# Editing an antibody against a Caudoviricetes phage protein

A loop glutamine sat in the middle of this site, touched by both antibody chains at the outset. It belonged to the target, a phage protein from unclassified Caudoviricetes, whose sequence here may be just one domain. All structures and binding outcomes below were predicted computationally, and none was measured in an assay.

Target: MELKTEIIHTDDICMIVRSGDINTYLVMDQYQNELGTVKFQNGSPVNGVTGMTLEAMIATCIYRLDALNQGQFKCDHNDIALDGLKSALYALNNRAQDRKERGVYDTENA

Starting antibody Fv: VH: QVQLLESGAELARPGASVKLSCKASGYTFTDGGYQWVRQRPGQGLEWIGAIEAKSGKTRYSQKFKGKATLTADTSSSTASMQLSSLASEDSAVYYCARVFKPDNYWGQGTSVTVSS VL: DIQMTQSPSSLSASLGGKVTITCKANQDISNRIAWYQHKPGKGPRLLIYYADLLHSGISSRFSGSGSGRDYSFSISNLEPEDAATYYCLQFVKEPYTFGGGTKLEIK

Predicted structure:
Amino acid sequence: MELKTEIIHTDDICMIVRSGDINTYLVMDQYQNELGTVKFQNGSPVNGVTGMTLEAMIATCIYRLDALNQGQFKCDHNDIALDGLKSALYALNNRAQDRKERGVYDTENA
Amino acid sequence: QVQLLESGAELARPGASVKLSCKASGYTFTDGGYQWVRQRPGQGLEWIGAIEAKSGKTRYSQKFKGKATLTADTSSSTASMQLSSLASEDSAVYYCARVFKPDNYWGQGTSVTVSS
Amino acid sequence: DIQMTQSPSSLSASLGGKVTITCKANQDISNRIAWYQHKPGKGPRLLIYYADLLHSGISSRFSGSGSGRDYSFSISNLEPEDAATYYCLQFVKEPYTFGGGTKLEIK
């Protein structure tokens, strides 16, 4: 089902615009110039790989935040954020494992 | 309330230069990107270029490189466009706009007439 | 440069009616299209951007749709204030370019 366009996030650097579905996101700067695109996998990868997983995005965030937390930007807020991200990745990995045990992994079946 | 007030009408001779101003109020000037567009008599709208107020970074349509120079002055909250080497085809109404996140606001336009 | 072919160039419609204007790009613009209203003596007013996203403070009588290269803009329940010239604009690739415009008259 096609969804109407929505600005889903704004901050001091960027604006995230989603149009069409929940898989493609435009990353725009404050002046609406394109900085990049985030694409999530659309449907089963047996029909072709089209984007990344939620797990991969979270893993990327963990790596980057951990790197920042090794230097002058180290703080308790970063520690809390890292714990949250790691907990989220753990939950998604468990969901993937549950789906494998039920034989529905890599399908569009719940 | 965000307002963009453009400078008054300009009458110029061929070969001269004019500087159009776009004064911003009701928001933080340096947050915005400022775009310039023109409309020649009986014609549609044309994009000229843009400037990021904070960095001073500019981008221009190739057609207007050498013709238009965009600047931003933080102390006066003013974006400006200088048009050089004026010719009759530069006679137009010139508009500025502020772009910031989802917001897009326009000035009322400045008429430039080039006549001998 | 990306060409935006806008049609019709003019149209006339009755109060309370509905009109639709189209823009076709000569390449995929991935919904980076905006629709502006322009009245003489005033600055352009942004109505719709990202193909179907209503700008803040704009009536839901205005709507947009489309994808790829083909986009549409509609005004429902026409009011006298809707008499204006309407332009599409692509903002995917510089120089940003406008369609030729559509002059709407309300009879």
């Amino acid at each position: 089902m096609e969804l109407k366009t929505e600005i889903i996030h704004t901050d001091d650097i960027c604006m995230i615009v989603r149009s069409g579905d929940i898989n493609t996101y435009l990353v725009m700067d404050q002046y609406q110039n394109e900085l990049g695109t985030v694409k999530f996998q659309n449907g089963s990868p047996v029909n072709g790989v089209t984007g990344m997983t939620l797990e991969a995005m979270i893993a990327t965030c963990i790596y980057r935040l951990d790197a920042l937390n090794q230097g002058q930007f180290k703080c308790d807020h970063n520690d809390i954020a890292l714990d949250g991200l790691k907990s989220a990745l753990y939950a998604l990995n468990n969901r993937a494992q549950d789906r494998k045990e039920r034989g529905v992994y890599d399908t569009e079946n719940a | 309330q965000v307002q963009l007030l453009e400078s008054g009408a300009e009458l110029a001779r061929p070969g001269a230069s004019v500087k159009l101003s776009c004064k911003a109020s009701g928001y933080t000037f340096t947050d915005g990107g400022y775009q310039w567009v023109r409309q020649r008599p009986g014609q549609g709208l044309e994009w000229i270029g843009a400037i990021e107020a904070k960095s001073g970074k500019t981008r221009y349509s190739q057609k207007f490189k050498g013709k238009a120079t965009l600047t931003a002055d933080t102390s006066s909250s003013t974006a400006s466009m200088q048009l050089s080497s004026l010719a009759s085809e530069d006679s137009a109404v010139y508009y500025c706009a502020r772009v910031f996140k989802p917001d897009n606001y326009w000035g009322q336009g400045t008429s430039v007439t080039v006549s001998s | 440069d990306i060409q935006m072919t806008q049609s019709p160039s003019s149209l006339s419609a009755s109060l309370g009616g509905k009109v639709t204007i189209t823009c076709k790009a000569n390449q995929d613009i991935s919904n980076r299209i905006a629709w502006y209203q322009h009245k003489p003596g005033k600055g352009p007013r942004l109505l719709i951007y990202y193909a179907d996203l209503l700008h803040s403070g704009i009536s839901s009588r205005f709507s947009g749709s489309g994808s790829g290269r083909d986009y549409s803009f509609s005004i429902s329940n026409l009011e006298p204030e809707d008499a204006a010239t309407y332009y599409c604009l692509q903002f995917v690739k510089e120089p940003y370019t406008f369609g030729g415009g559509t002059k709407l008259e309300i009879k």

Numbering runs sequentially along each chain. The glutamine was target Gln32, in a loop running from Gln30 to Glu34 beside strands bearing Ile7, Met15, Val17 and Leu26. Each step was made from, and compared with, the best design so far.

## Step 1: heavy-chain p.Phe100Tyr

On a quick pass, p.Phe100Tyr seemed neutral for predicted binding. Both rings packed against target Gln30 from this CDR-H3 position, and the added hydroxyl found no hydrogen-bond partner. The starting design stayed.

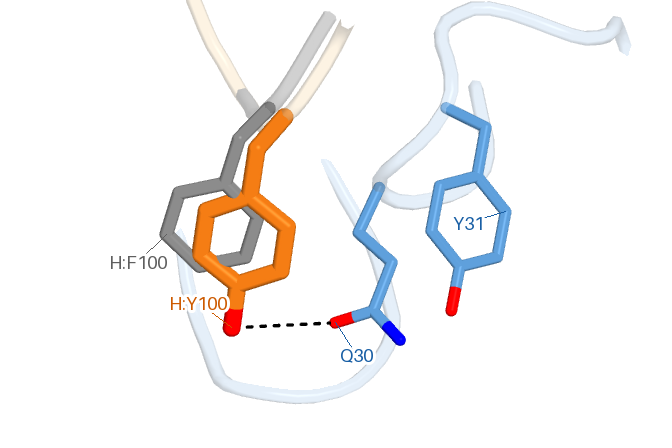
Heavy-chain p.Phe100Tyr near target Gln30 and Tyr31, with the old side chain gray, the new one orange and target residues blue. Each close-up shows one of several predicted models, with close polar atoms joined by dashes; the discussion ignores those that don't recur across predictions.

## Step 2: heavy-chain p.Asp31Glu / light-chain p.Leu53Val

With p.Asp31Glu/p.Leu53Val in place, predicted binding was far weaker. Heavy-chain Asp31 had only grazed target Tyr31, while light-chain Leu53 had packed on target Thr5 and Ile7. A shorter valine might miss those residues, but the variant could not be placed reliably and neither edit was isolated. Both were dropped.

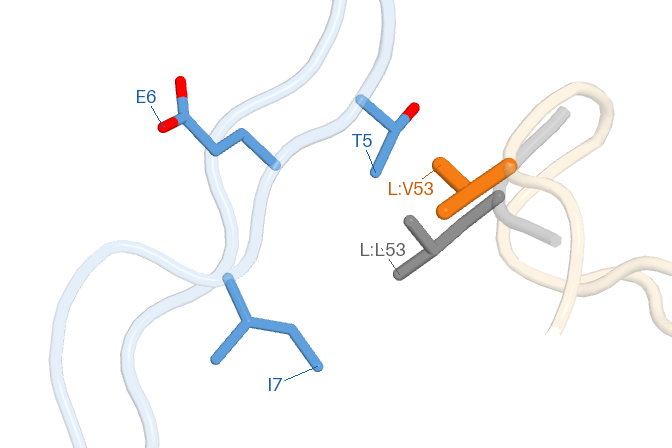
Light-chain p.Leu53Val, laid onto the earlier pose, near target Thr5, Glu6 and Ile7.

## Step 3: light-chain p.Leu53Phe

Predicted binding with p.Leu53Phe worsened sharply, and leucine was retained. No trustworthy pose emerged. The rigid ring may have fitted poorly where leucine, in CDR-L2, had rested against target Thr5 and Ile7.

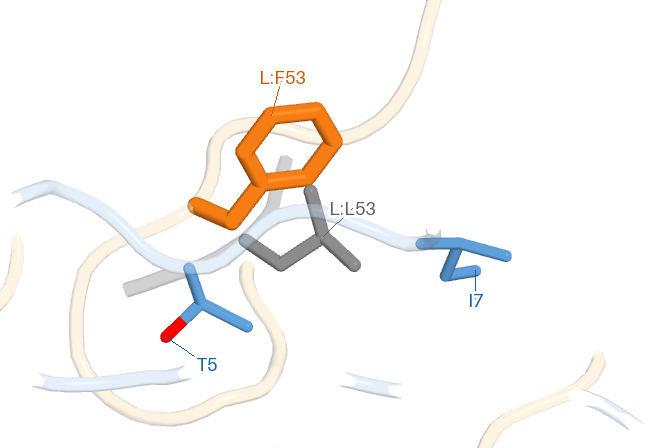
Light-chain p.Leu53Phe, overlaid on the earlier pose, beside target Thr5 and Ile7.

## Step 4: light-chain p.Asn31Gln

At first look, p.Asn31Gln seemed to hurt predicted binding badly, and it was discarded. The CDR-L1 asparagine had scarcely reached target Ser19, and the variant's placement was uncertain. The contacts did not explain so large a loss.

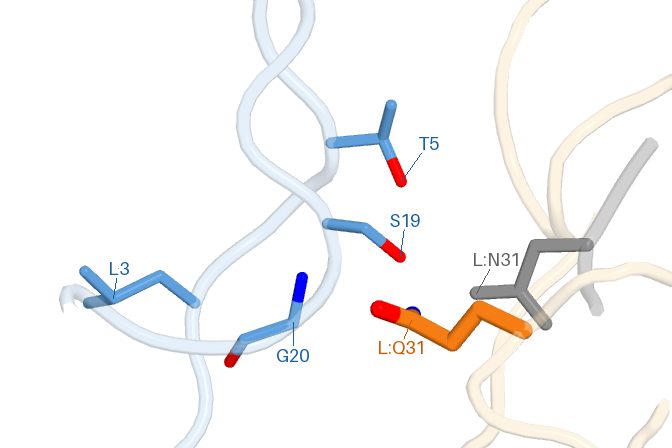
Light-chain p.Asn31Gln near target Leu3, Thr5, Ser19 and Gly20.

## Step 5: heavy-chain p.Lys101Ser

With p.Lys101Ser in place, modelled binding was much weaker, so lysine stayed. It had hydrogen-bonded to the backbone of target Asp11, while its own backbone bonded to target Gln30 and Gln32. The variant had no dependable pose. Serine keeps the backbone groups, so the lost reach and positive charge probably mattered.

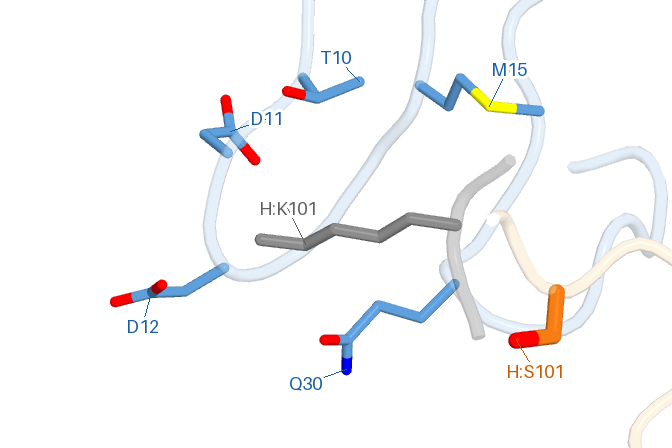
Heavy-chain p.Lys101Ser, laid onto the earlier pose, near target Thr10, Asp11, Asp12, Met15 and Gln30.

## Step 6: heavy-chain p.Pro102Leu

Predicted binding with p.Pro102Leu improved. Proline had only brushed target Ile7, Met15 and Gln32, whereas leucine packed against Ile7 and Met15. Covering these hydrophobic side chains plausibly explained the gain. Light-chain Tyr50 gave up its packing on target Met15 and Leu26, but light-chain Arg32 picked up Leu26. This became the best design so far.

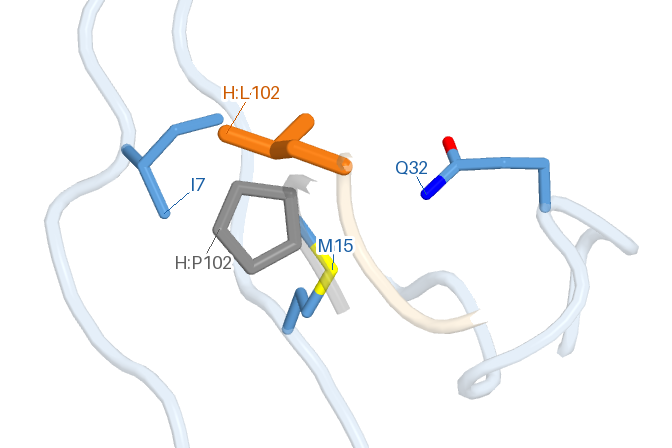
Heavy-chain p.Pro102Leu beside target Ile7, Met15 and Gln32.

## Step 7: heavy-chain p.Val99Ile

A quick pass on p.Val99Ile suggested little change in predicted binding. Both branched side chains packed on target Tyr31, and the extra carbon reached nothing new. Valine stayed.

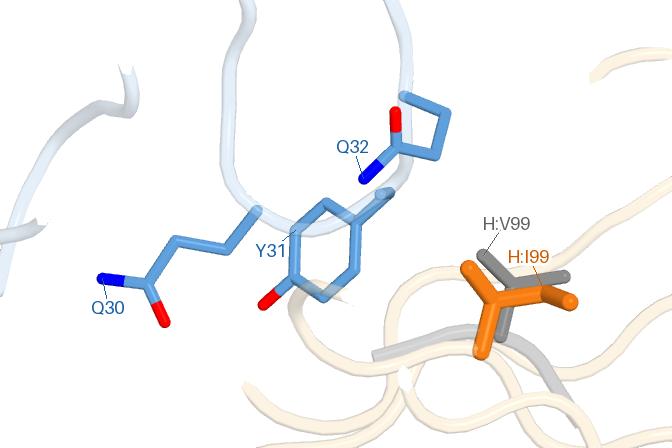
Heavy-chain p.Val99Ile near target Gln30, Tyr31 and Gln32.

## Step 8: light-chain p.Tyr49Arg / p.Asp52Ser

With p.Tyr49Arg/p.Asp52Ser in place, computed binding was far weaker, and the pair was dropped. Arginine still packed on target Gln32, as the framework tyrosine had, and serine kept aspartate's hydrogen bonds to target Thr5. These contacts left the loss unexplained. Together the edits made a region near target Lys4 more positive, a possible cost that could not be assigned to either alone.

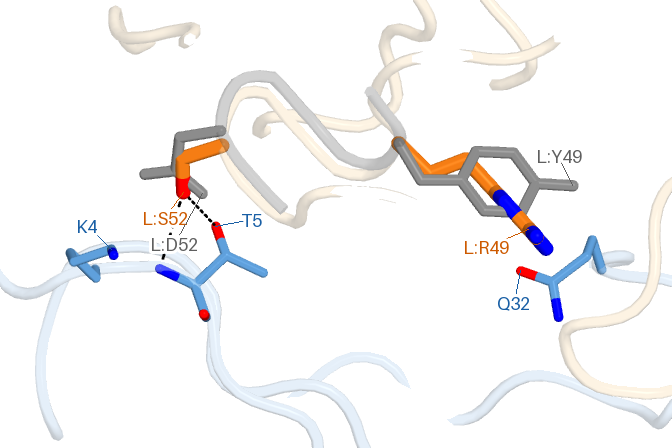
Light-chain p.Tyr49Arg/p.Asp52Ser with target Lys4, Thr5 and Gln32.

## Step 9: heavy-chain p.Phe100Ser

Predicted binding with p.Phe100Ser worsened. Serine hardly reached target Gln30, where phenylalanine had packed, and light-chain Tyr50 lost its hydrogen bond to target Gln32. Since tyrosine had been tolerated here, a broad ring seemed to be the useful feature. Phenylalanine remained.

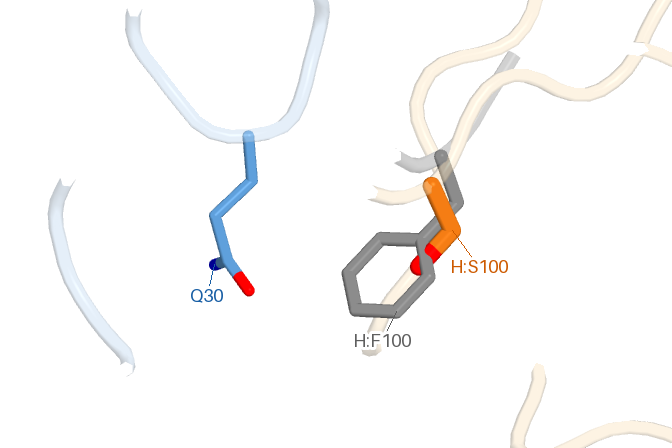
Heavy-chain p.Phe100Ser beside target Gln30.

## Step 10: heavy-chain p.Leu102Ile / light-chain p.Tyr50Glu

On first inspection, p.Leu102Ile/p.Tyr50Glu seemed to hurt predicted binding. Isoleucine, which branches closer to the backbone, only skimmed target Ile7 and Met15, where leucine had packed. Glutamate packed on target Met28 but lost tyrosine's contacts with Thr5, Val17 and Gln32. Either loss could have contributed, and neither edit was kept.

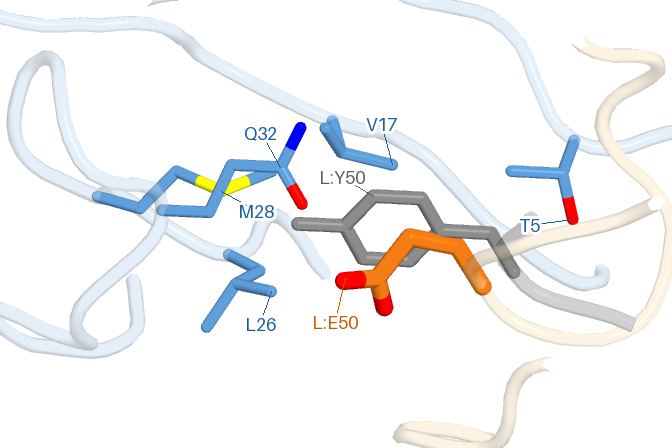
Light-chain p.Tyr50Glu among target Thr5, Val17, Leu26, Met28 and Gln32.

## Step 11: light-chain p.Arg32Tyr

With p.Arg32Tyr in place, predicted binding was much weaker. Tyrosine preserved arginine's packing on target Leu26, Met28 and Glu34 and added a hydrogen bond to the backbone of target Gly36. However, the salt bridge to Glu34 vanished, as did the backbone hydrogen bond from light-chain Tyr50 to target Thr5. Packing apparently could not replace the charge pair, and arginine stayed.

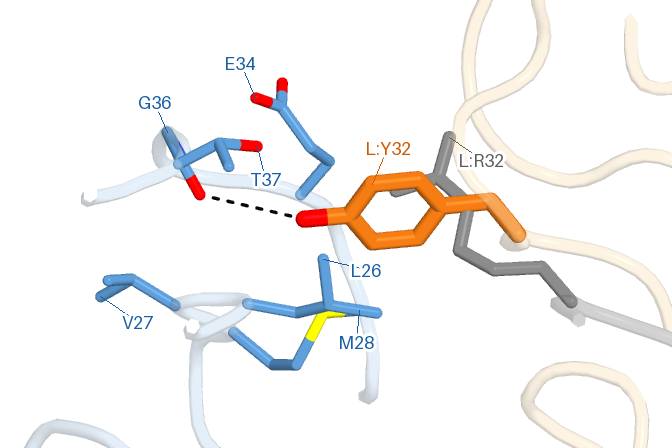
Light-chain p.Arg32Tyr near target Leu26, Met28, Glu34 and Gly36.

## Step 12: heavy-chain p.Lys101Arg / light-chain p.Asn31Tyr

Modelled binding with p.Lys101Arg/p.Asn31Tyr improved. Arginine, whose tip offers several hydrogen-bond donors, kept lysine's contacts with target Thr10, Gln30 and Gln32. It added packing on Met15 and another hydrogen bond to Gln30, and restored the starting design's bond to the Asp11 backbone.

Asparagine had by now packed on target Ser19. Tyrosine covered both Ser19 and Gly20 and hydrogen-bonded to target Glu2. The credit could not be divided, and both edits joined the best design so far.

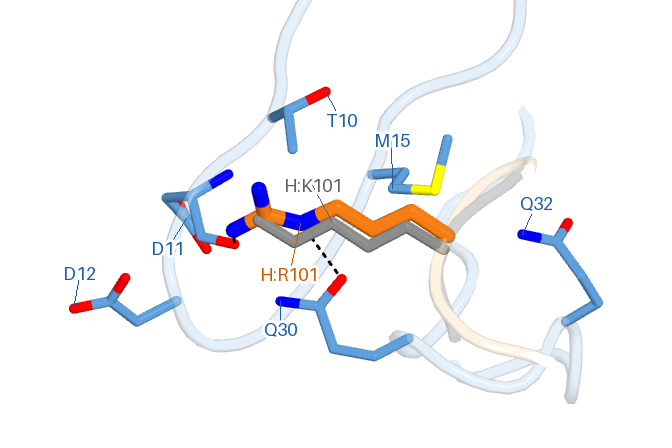
Heavy-chain p.Lys101Arg with target Thr10, Asp11, Met15, Gln30 and Gln32.

## Step 13: heavy-chain p.Phe100Tyr / light-chain p.Arg32Ser

A quick look at p.Phe100Tyr/p.Arg32Ser suggested great harm to predicted binding. Tyrosine kept the packing on target Gln30, hydrogen-bonded to it and reached target Tyr31. Serine lost arginine's salt bridge to target Glu34 and its packing on Leu26 and Met28. Because p.Phe100Tyr alone had been neutral in an earlier background, serine was the likelier cause. Both edits were dropped.

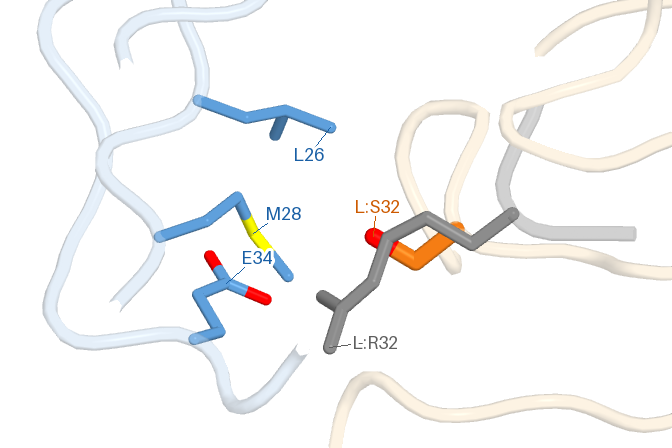
Light-chain p.Arg32Ser near target Leu26, Met28 and Glu34.

## Step 14: light-chain p.Asp52Glu

With p.Asp52Glu in place, computed binding was far weaker, so aspartate stayed. Glutamate kept the charge, the packing on target Lys4 and the hydrogen bonds to target Thr5. It also packed on Thr5, while light-chain Tyr50 ceased to. The longer side chain may have crowded its neighbor, though this small shift hardly accounted for the loss.

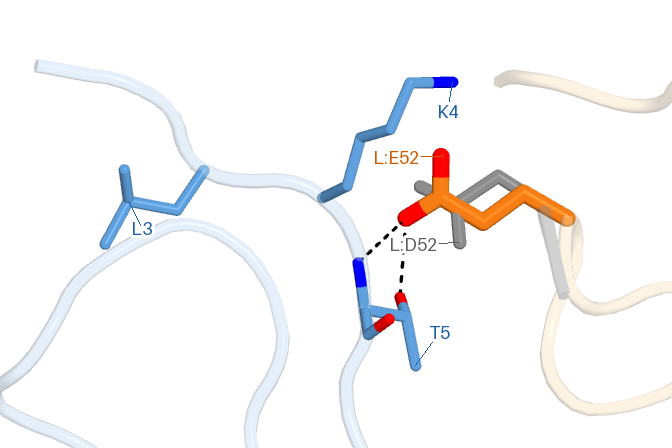
Light-chain p.Asp52Glu beside target Leu3, Lys4 and Thr5.

## Step 15: light-chain p.Tyr50Lys

Predicted binding with p.Tyr50Lys worsened greatly, and tyrosine was retained. Lysine kept the contacts with target Thr5, Val17 and Leu26 and hydrogen-bonded to Ser19, but lost both the packing and the hydrogen bond at target Gln32. Light-chain Tyr96 also lost its bond to target Asn33. As with glutamate, a flexible charged side chain seemed unable to link the strands to Gln32.

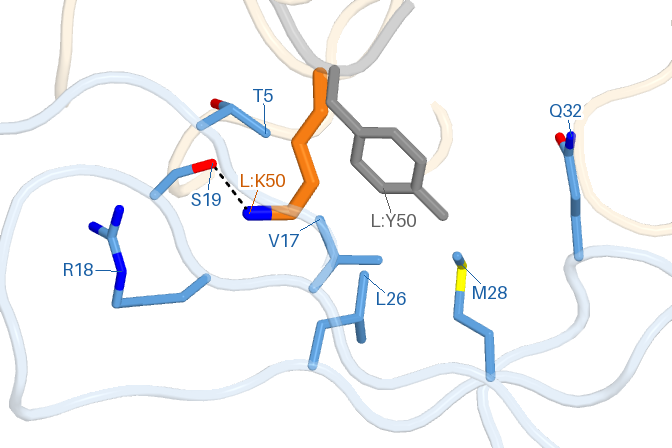
Light-chain p.Tyr50Lys among target Thr5, Val17, Ser19, Leu26 and Gln32.

## What the predictions favored

The best design overall came from step 12 and carried heavy-chain p.Lys101Arg/p.Pro102Leu and light-chain p.Asn31Tyr. Its predicted binding was far better than at the start, with moderate confidence in the modelled interface.

Final design: VH: QVQLLESGAELARPGASVKLSCKASGYTFTDGGYQWVRQRPGQGLEWIGAIEAKSGKTRYSQKFKGKATLTADTSSSTASMQLSSLASEDSAVYYCARVFRLDNYWGQGTSVTVSS VL: DIQMTQSPSSLSASLGGKVTITCKANQDISYRIAWYQHKPGKGPRLLIYYADLLHSGISSRFSGSGSGRDYSFSISNLEPEDAATYYCLQFVKEPYTFGGGTKLEIK

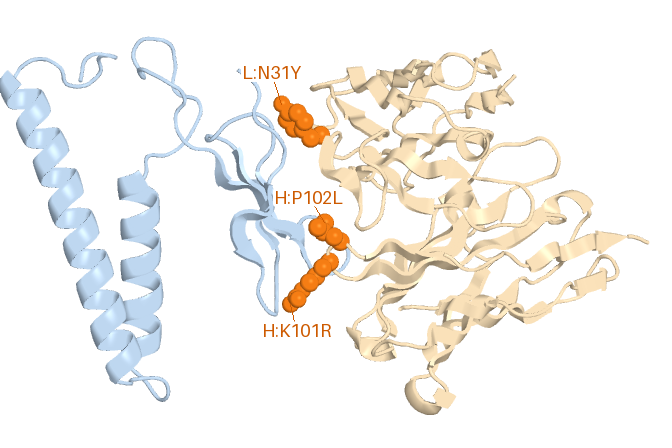
The final complex, with the target pale blue, the antibody pale orange and side chains differing from the start as orange spheres.

On the heavy chain, the predictions favored a small branched residue at 99 against target Tyr31 and an aromatic ring at 100 against Gln30. They preferred a long, positive side chain at 101 reaching the Asp11 backbone, and leucine at 102 covering Ile7 and Met15.

On the light chain, they favored arginine at 32 paired with target Glu34, tyrosine at 50 linking the strands to Gln32, and aspartate at 52 and leucine at 53 beside Thr5. Tyrosine at 31, reaching target Glu2, had support only as part of a pair.

They disfavored serine at heavy-chain 100 or 101 and, on the light chain, glutamine at 31, loss of the charge at 32, a charged residue at 50, a longer acid at 52 and phenylalanine at 53.